The target is thiamine diphosphokinase from Ezakiella, or possibly one domain of it: MANKALVVGASGFSKKYIKKIIADYDFVIACDKGAEAFYGTDMEFDLCIGDFDSLDKNVREYFKSKDTIKYPVEKDFSDLELAINYLIEKDFQRIDFTGVLGGRLSHELFNLGLFLKIKKEGRRVSIREAATRCDFLSNNEVLNIPKGLEVSVVPFYDDDTTISMKGFRWNLKDKKINRGSTLTLSNYTVEEGYIMVKGNPVMVVIEPIEKKIQ

The starting design is a 63-residue minibinder: ERFILKDPKAIAEADALMTLLVENPGILTPEERKAAEDAFRDVLHEAAKKNGIPKPDKFGDYL

Co-folded model of the target and the binder:
């Protein structure tokens, strides 16, 4: 059943990483300059959203042979929001994002709001980047994380989110975490880790442990 | 790997096992701890089967 979609944004994408993961998805959307991730490769997307006139001429010519949908630049919705709306209308149950971190701060912050909205509506949402993975968890969800990773759990709501963490340097049971708390910043797995969430969504940020000279 | 728990019995079991494993780690013998960890994993994997997700996603791209 076709239920997994990948959205490729314009911020910090890695062609090499996209090539590793693109086969996992049933539908691929390129947003804005995220379409450039596909130029000069054998990778394909199913839909392109954004202003093609803003792309380099060589990239535009490459995409003329593609069966793509284009939207006007001056519109009421961001390109990422249009991609999300399209996938929701087509009833995709899992929407993953890449190329959405490390760009303009304003866009990154608004996009996080969109990801939380999708998650609250009951869909599976993840961000997958070459060196970072974010998973959005909500009520009665459990995430298993391999040993040896740095893990932060980011709250966004002012009430009724509790988490439990097992297999971490600092374990927690039913700990309330409100928006603005840094309690769950920069933990790490010391064995197979598990995070169990009750209540409103959180974002679990997973990264390699930064090597340091003592 | 993400697991969603929909069955109230599974939720209660996972919560009780999480409590046992986290709040009182020194009370369990190594054998009892292993059994509780195995039971916890079994609850999660059974939920994945019921949700039509027989294999969890990989994490393997972290370096």
């Amino acid at each position: 059943m076709a239920n997994k979609a990948l959205v490729v944004g314009a911020s910090g994408f890695s062609k090499k990483y996209i090539k590793k993961i693109i086969a996992d998805y049933d539908f691929v959307i390129a947003c804005d300059k995220g379409a450039e991730a596909f130029y000069g490769t054998d990778m394909e997307f199913d839909l392109c959203i954004g202003d093609f006139d803003s792309l380099d001429k060589n990239v535009r010519e490459y995409f003329k042979s593609k069966d793509t949908i284009k939207y006007p630049v001056e519109k009421d919705f961001s390109d990422l929001e249009l991609a999300i709306n399209y996938l929701i209308e087509k009833d995709f149950q899992r929407i993953d994002f890449t190329g959405v971190l490390g760009g303009r701060l304003s866009h990154e912050l608004f996009n996080l709001g969109l990801f939380l909205k999708i998650k609250k509506e009951g869909r599976r949402v993840s961000i997958r980047e070459a060196a970072t993975r974010c998973d959005f968890l909500s009520n009665n969800e459990v995430l298993n994380i391999p040993k040896g990773l740095e893990v932060s759990v980011v709250p966004f709501y002012d009430d009724d989110t509790t988490i439990s963490m097992k297999g971490f340097r600092w374990n927690l049971k039913d700990k309330k975490i409100n928006r603005g708390s840094t309690l769950t910043l920069s933990n790490y797995t010391v064995e197979e880790g598990y995070i169990m969430v009750k209540g409103n969504p959180v974002m679990v940020v997973i990264e390699p442990i930064e090597k340091k000279i003592q | 790997e993400r697991f969603i728990l929909k069955d109230p019995k599974a939720i209660a079991e996972a919560d009780a096992l999480m409590t046992l494993l986290v709040e009182n780690p020194g009370i369990l013998t190594p054998e009892e701890r292993k059994a509780a960890e195995d039971a916890f994993r079994d609850v999660l994997h059974e939920a994945a089967k019921k949700n039509g997700i027989p294999k969890p996603d990989k994490f393997g791209d972290y370096l």

The site is mostly β-strand. The binder's N-terminal strand pairs with the target backbone at Asn140, Val142 and Asn144. Its two helices cover target Val142, Tyr194, Lys166 and Lys173, and its C-terminal loop reaches toward target Arg133, Pro146 and Ile206. All structures and outcomes here are computed predictions, not lab measurements.

Round 1 makes one replacement, Tyr62Leu, and gives a predicted gain. The tyrosine lies against target Arg133 and Ile206, while the leucine keeps Ile206 and meets Ala131, Thr132 and Pro208. A smaller aliphatic side chain probably suits this largely nonpolar patch. Leu62 is carried forward.

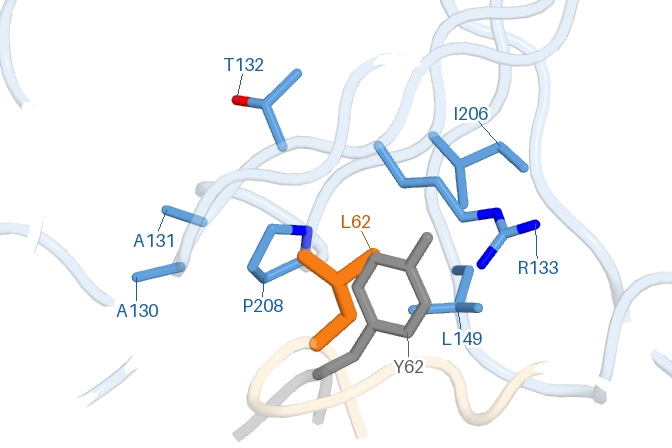
Tyr62Leu, with the old side chain in gray, the new one in orange and target residues including Ala131, Ile206 and Pro208 in blue. Each close-up shows one of several predicted models, with close polar atoms joined by dashes; a bond that most other predictions lack is treated as absent in the text.

Round 2 combines Arg33Gln and Asp61Trp, and predicted binding is weaker. Gln33 removes a positive charge near target Lys166. Trp61 gives up a salt bridge to target Lys20 and occupies the patch used by binder Leu62, which loses target Ala131. The two side chains may be competing for one spot.

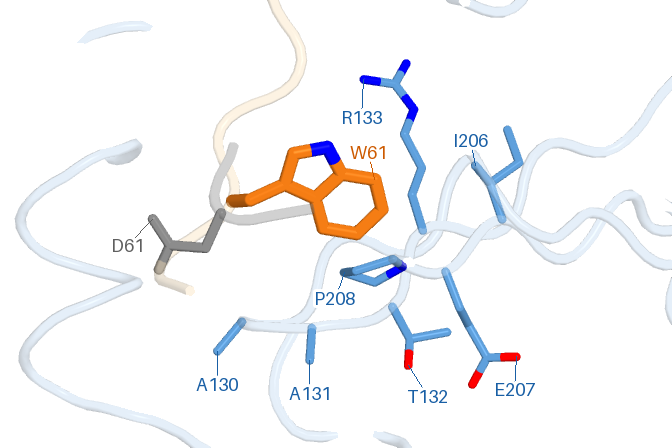
Asp61Trp beside target Ala131, Arg133, Ile206 and Pro208.

In round 3, Leu5Lys with Phe59Val brings a predicted loss. Position 5 loses its backbone hydrogen bond to target Asn140. Valine keeps target Pro146 and Ile206 but misses Arg133, Ile145 and Leu149. The binder shifts and more strand pairing disappears, though either replacement could be responsible.

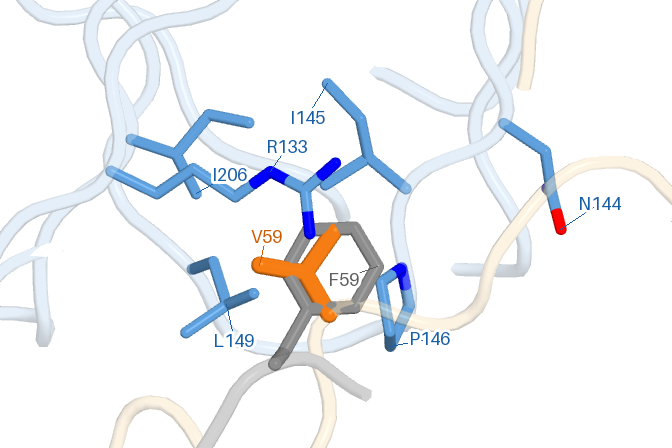
Phe59Val near target Arg133, Pro146 and Ile206.

Glu1Gly and Lys6Arg follow in round 4, and predicted binding is stronger. Gly1 keeps the backbone bond to target Asn144, and Arg6 only grazes target Asn140, so neither readily explains the result. Elsewhere, binder Arg2 and Asp15 gain salt bridges to target Asp135 and Lys198, respectively. Both replacements stay.

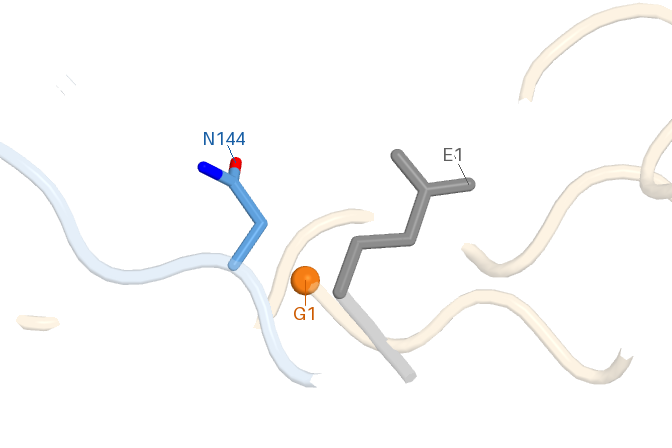
Glu1Gly next to target Asn144.

Round 5 tries Phe3Ser and Leu44Lys, with a large predicted loss. The variant cannot be placed on the target with confidence. Beforehand, Phe3 pairs with target Val142 and rests on Asn144, while Leu44 covers target Val142 and Tyr194. Losing the ring, putting a charge on a hydrophobic surface, or both could explain it.

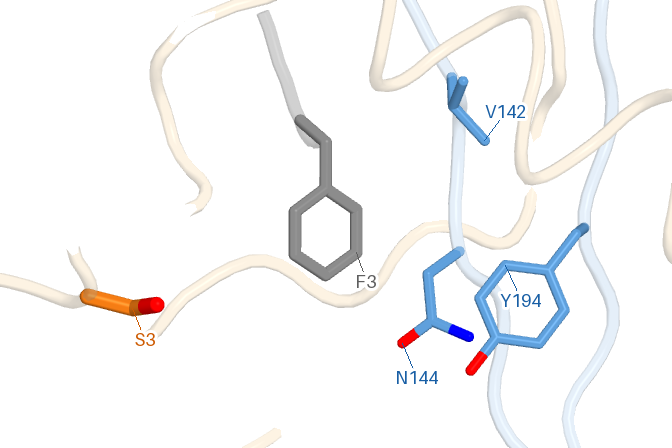
Phe3Ser, superimposed on the earlier pose, with target Val142, Asn144 and Tyr194.

Round 6 brings Arg2Tyr, Val22Ile, Pro54Ile and Phe59Leu, which together yield a predicted gain. Arg2 has salt bridges to target Asp135 and Glu141 but sits near the positive Lys119 and Arg124. Tyr2 instead hydrogen-bonds to target Arg133 and Asp135 and leans on Leu143, plausibly easing repulsion, and the strand pairing rearranges. Ile22 sits much as valine does, Ile54 makes no lasting contact, and Leu59 retains only target Pro146. All four are kept, with no way to credit just one.

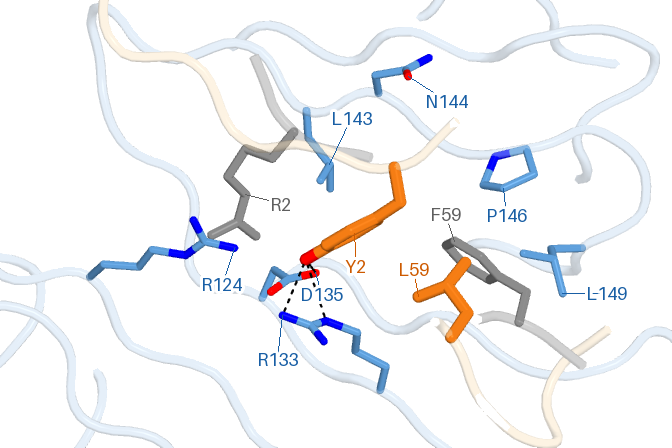
Arg2Tyr and Phe59Leu near target Arg133, Asp135 and Pro146, with the old binder overlaid on the new pose.

With Leu5Glu, Ile11Met, Glu23Gln and Leu44Phe in round 7, predicted binding is much weaker. No reliable bound arrangement emerges. In the best design so far, Leu5, Ile11 and Leu44 all touch target Val142, and Glu23 touches target Lys173. Disturbing the hydrophobic cluster from several sides is a plausible cause.

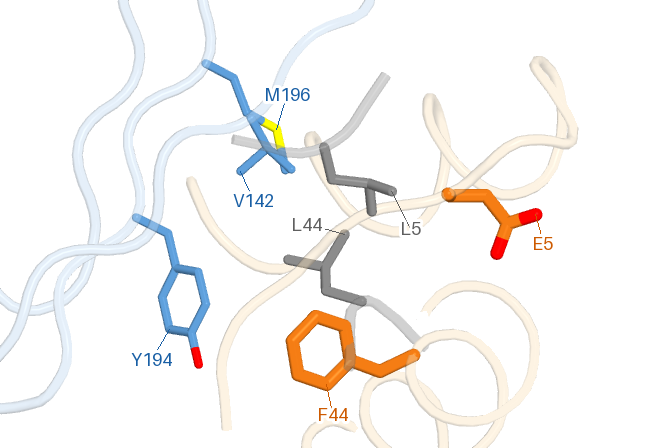
Leu44Phe and Leu5Glu, superimposed on the earlier pose, with target Val142, Tyr194 and Met196.

Round 8 introduces Ile4Glu, Asp61Asn, Leu62Glu and Leu63Ile, and the result is a predicted loss. Position 4 trades broad packing for a negative charge beside target Glu141. Asn61 swaps the salt bridge to target Lys20 for a hydrogen bond to Arg128. The binder shifts, and positions 62 and 63 leave the target surfaces around Ile206 and Leu149, consistent with 62 preferring a nonpolar side chain.

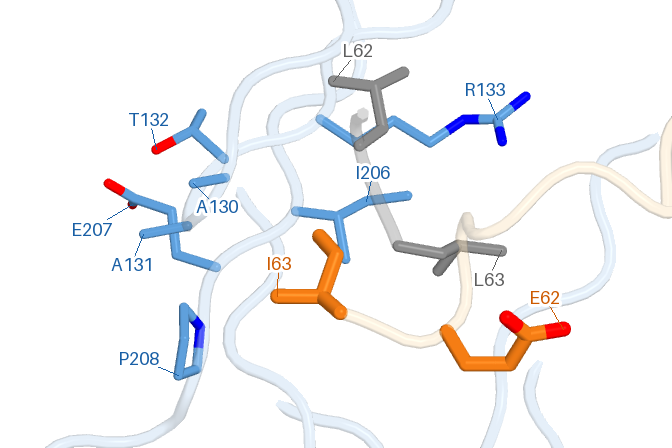
Leu62Glu and Leu63Ile in overlaid binders, with target Ala131, Ile206 and Pro208.

Pro8His and Leu44Tyr make up round 9, a large predicted loss. His8 mostly loses proline's contact with target Asn140. Tyr44 keeps target Val142 and Tyr194 and adds hydrogen bonds to the backbone of Val142 and Asn144, but binder Leu5 stops packing against Val142. The larger ring may disturb its neighbors more than the new bonds repay.

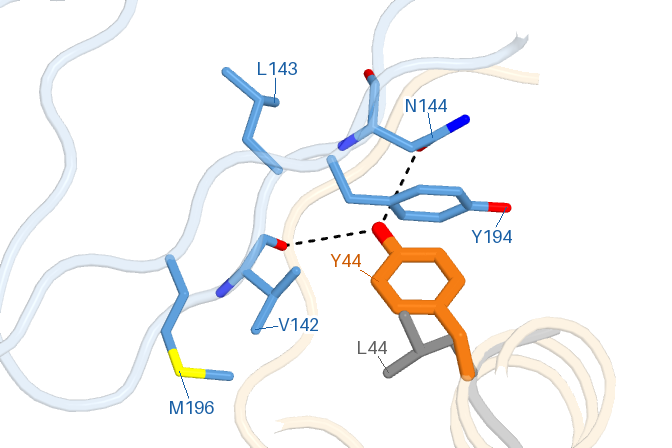
Leu44Tyr among target Val142, Asn144 and Tyr194.

In round 10, Leu5Glu and Pro8Tyr leave predicted binding weaker. Tyr8 touches target Asn140, as proline does. Glu5 gains a salt bridge to target Arg124 but approaches the negative Glu141 and abandons both packing and backbone pairing with Val142, which looks like a poor exchange.

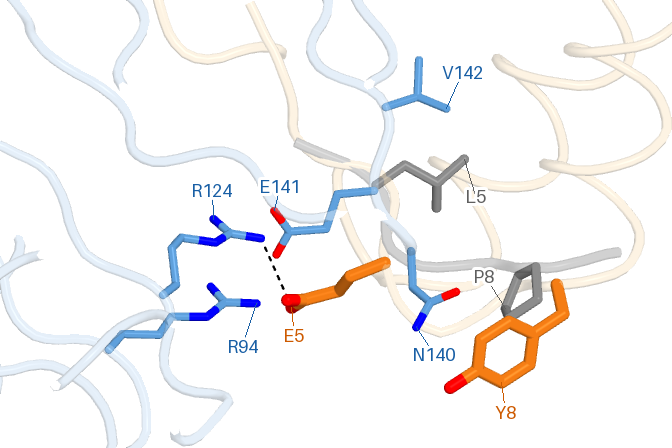
Leu5Glu and Pro8Tyr with target Arg124, Asn140, Glu141 and Val142.

Round 11 pairs Arg6Met with Leu59His, and predicted binding is stronger. Met6 gives up a salt bridge to target Glu141, removes a positive charge near Lys119, bonds backbone to backbone with Asn140 and lies along Asn140 through Val142. Position 59 leaves target Pro146 and hydrogen-bonds to target Asp24 and, through its backbone, Arg128. The binder also shifts, so the benefit could come from either end. Both replacements join the best design so far.

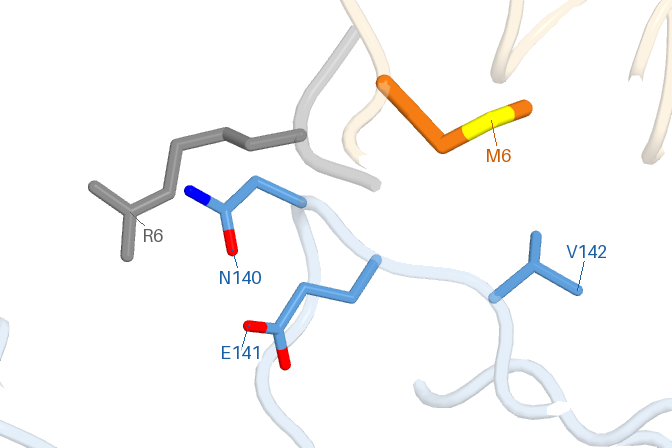
Arg6Met in overlaid binders, along target Asn140, Glu141 and Val142.

Round 12, His59Leu plus Gly60Lys, produces a predicted loss. Leu59 leaves target Asp24 for the surface around Pro146 and Ile206, and Lys60 finds no stable partner. Binder Asp57 loses its salt bridge to target Arg94, and binder Asp61 loses those to target Arg128 and Arg133. The histidine or the flexible glycine may help position these aspartates.

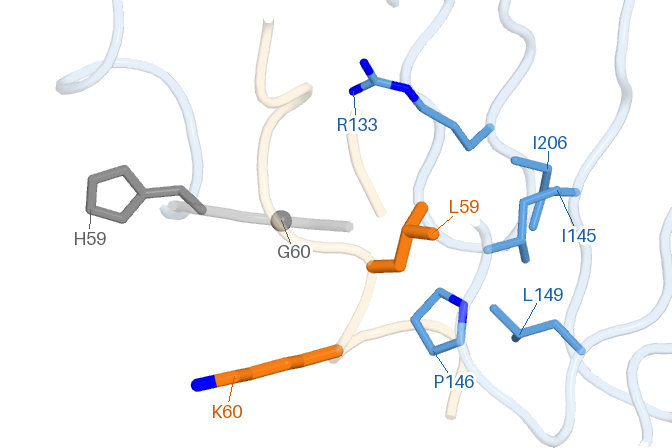
His59Leu and Gly60Lys in overlaid binders, with target Arg133, Pro146 and Ile206.

After Gly1Glu, Ile4Val, Leu5Val and Leu44Ile in round 13, predicted binding is weaker. Glu1 bridges to target Arg133 but sits close to the negative Asp135. The other three keep similar contacts, while binder Met6 loses packing against target Asn140 and Glu141. The contacts point to no clear culprit.

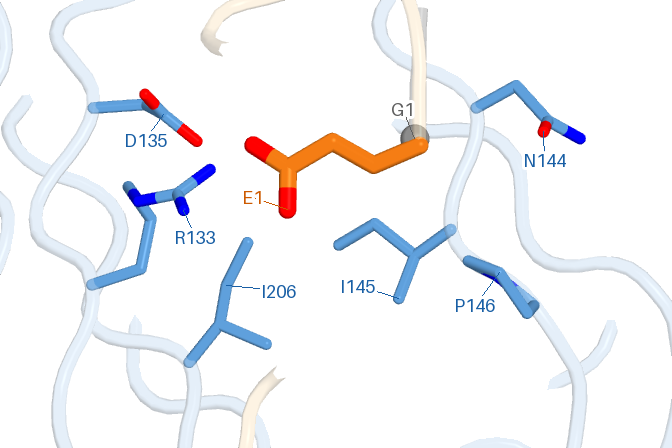
Gly1Glu near target Arg133, Asp135 and Asn144.

Round 14 tests Ile4Thr and Phe40Tyr, and the predicted loss is large. There is no trustworthy complex to inspect. In the best design so far, Ile4 pairs with target Val142, and Phe40 rests on target Lys166 and Tyr194. Each replacement adds a hydroxyl group, which could be costly if buried without a partner.

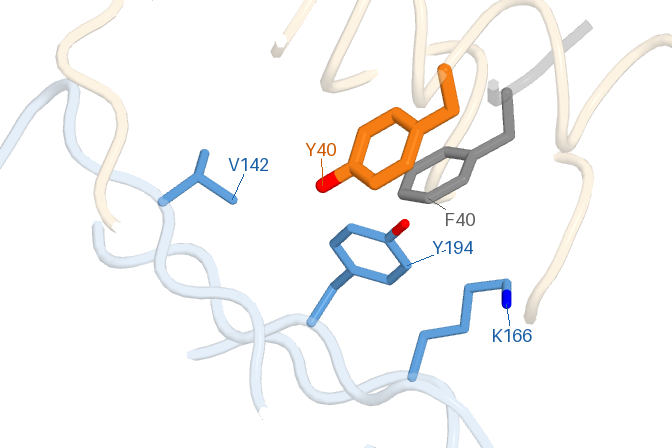
Phe40Tyr with target Val142, Lys166 and Tyr194.

Met6Arg, Lys9Glu, Lys50Gln and His59Phe come together in round 15 for a predicted loss. Arg6 regains the salt bridge to target Glu141 but loses the Asn140 backbone bond and nears Lys119. Phe59 trades hydrogen bonds for packing around target Pro146 and Ile206. Positions 9 and 50 have no steady contacts before or after, making 6 and 59 the likelier causes.

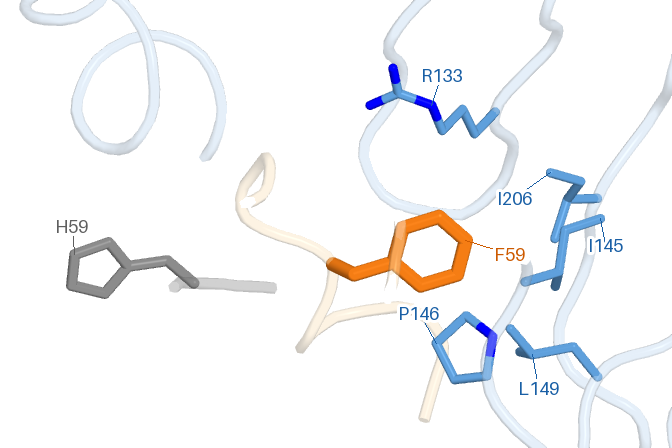
His59Phe in overlaid binders, with target Arg133, Pro146, Leu149 and Ile206.

Round 16 makes Met18Tyr and Asp57Tyr, and predicted binding is far weaker. Tyr18 hydrogen-bonds to the target backbone at Met165 and Leu172 but leaves Tyr194 and Met196. Tyr57 hydrogen-bonds to target Asp135, giving up salt bridges to target Lys4, Arg94, Arg128 and Arg133. Losing that charge network probably hurts, though its share cannot be separated out.

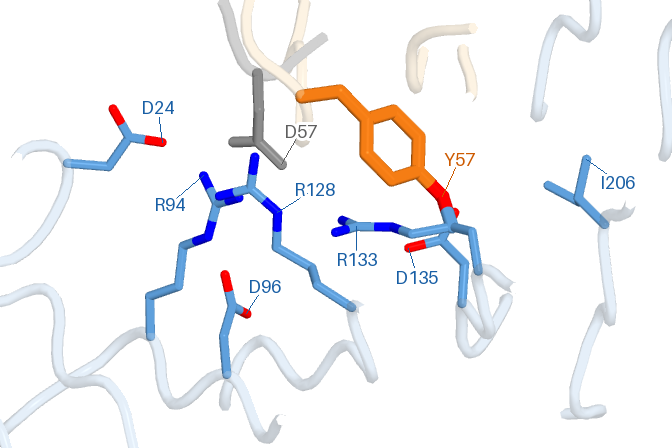
Asp57Tyr among target Arg94, Arg128, Arg133 and Asp135.

Ile22Val, alone in round 17, leaves predicted binding essentially unchanged. Both side chains touch target Lys166, Asn171, Leu172 and Lys173, so the extra carbon appears to matter little. The best design so far keeps Ile22.

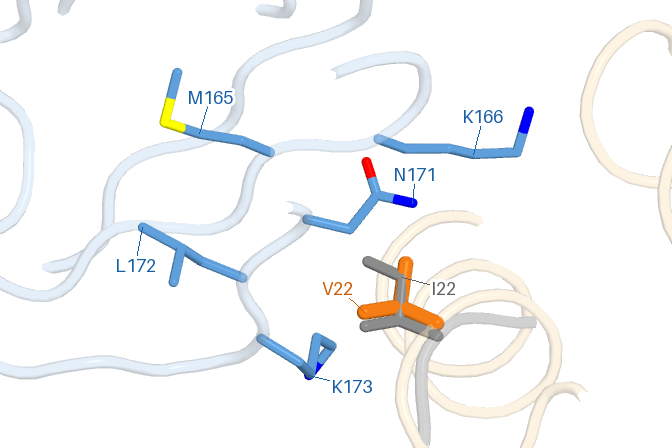
Ile22Val against target Lys166, Asn171, Leu172 and Lys173.

Round 18 combines His59Leu and Gly60Ser, giving a predicted loss. Neither new residue holds a contact, and the hydrogen bonds to target Asp24 and Arg128 disappear. Binder Asp57 and Asp61 shed the same salt bridges as in round 12, again suggesting that His59, Gly60 or both organize this loop.

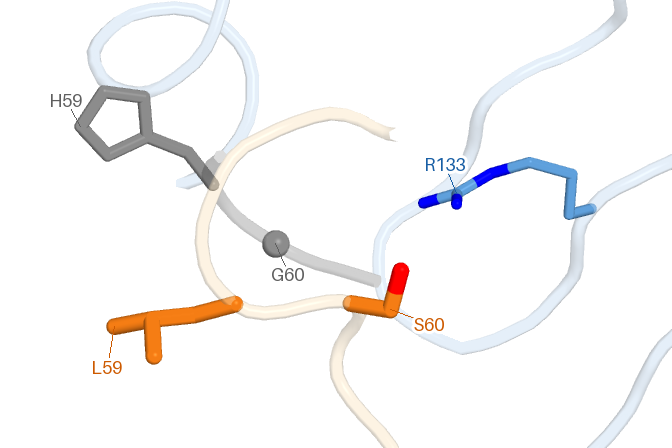
His59Leu and Gly60Ser in overlaid binders, with target Arg133.

The best design overall comes from round 11, with a confidently modelled interface and far stronger predicted binding than the start. It carries Glu1Gly, Arg2Tyr, Lys6Met, Val22Ile, Pro54Ile, Phe59His and Tyr62Leu: GYFILMDPKAIAEADALMTLLIENPGILTPEERKAAEDAFRDVLHEAAKKNGIIKPDKHGDLL

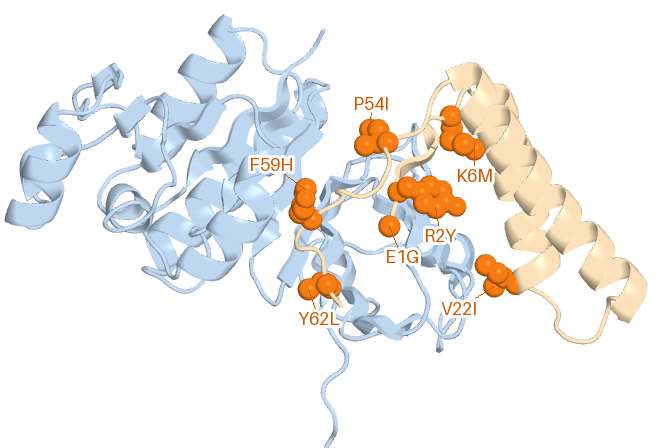
The final complex, with the target in pale blue, the binder in pale orange and side chains that differ from the start as orange spheres.

Against this target, the predictions favor a largely hydrophobic N-terminal segment, with binder Tyr2, Ile4 and Met6 pairing with the target backbone at Asn144, Val142 and Asn140. On the helices, they favor nonpolar Met18, Phe40 and Leu44 around target Tyr194, valine or isoleucine at 22, and acidic Asp15 and Glu37 facing the target's lysines. In the tail, they favor Asp57 and Asp61 against the target's arginines, a hydrogen-bonding His59 followed by glycine, and aliphatic Leu62 by target Ile206 and Pro208. Leu62 is the only predicted gain traced to a single replacement.

The predictions argue against glutamate at binder positions 4, 5 and 62, tryptophan at 61, tyrosine at 18, 40 or 57, and swapping His59 for a hydrophobic residue. Every variant that replaces Leu44 also shows a predicted loss. These warnings all come from combined replacements, so they are firmer for the combinations than for any one position.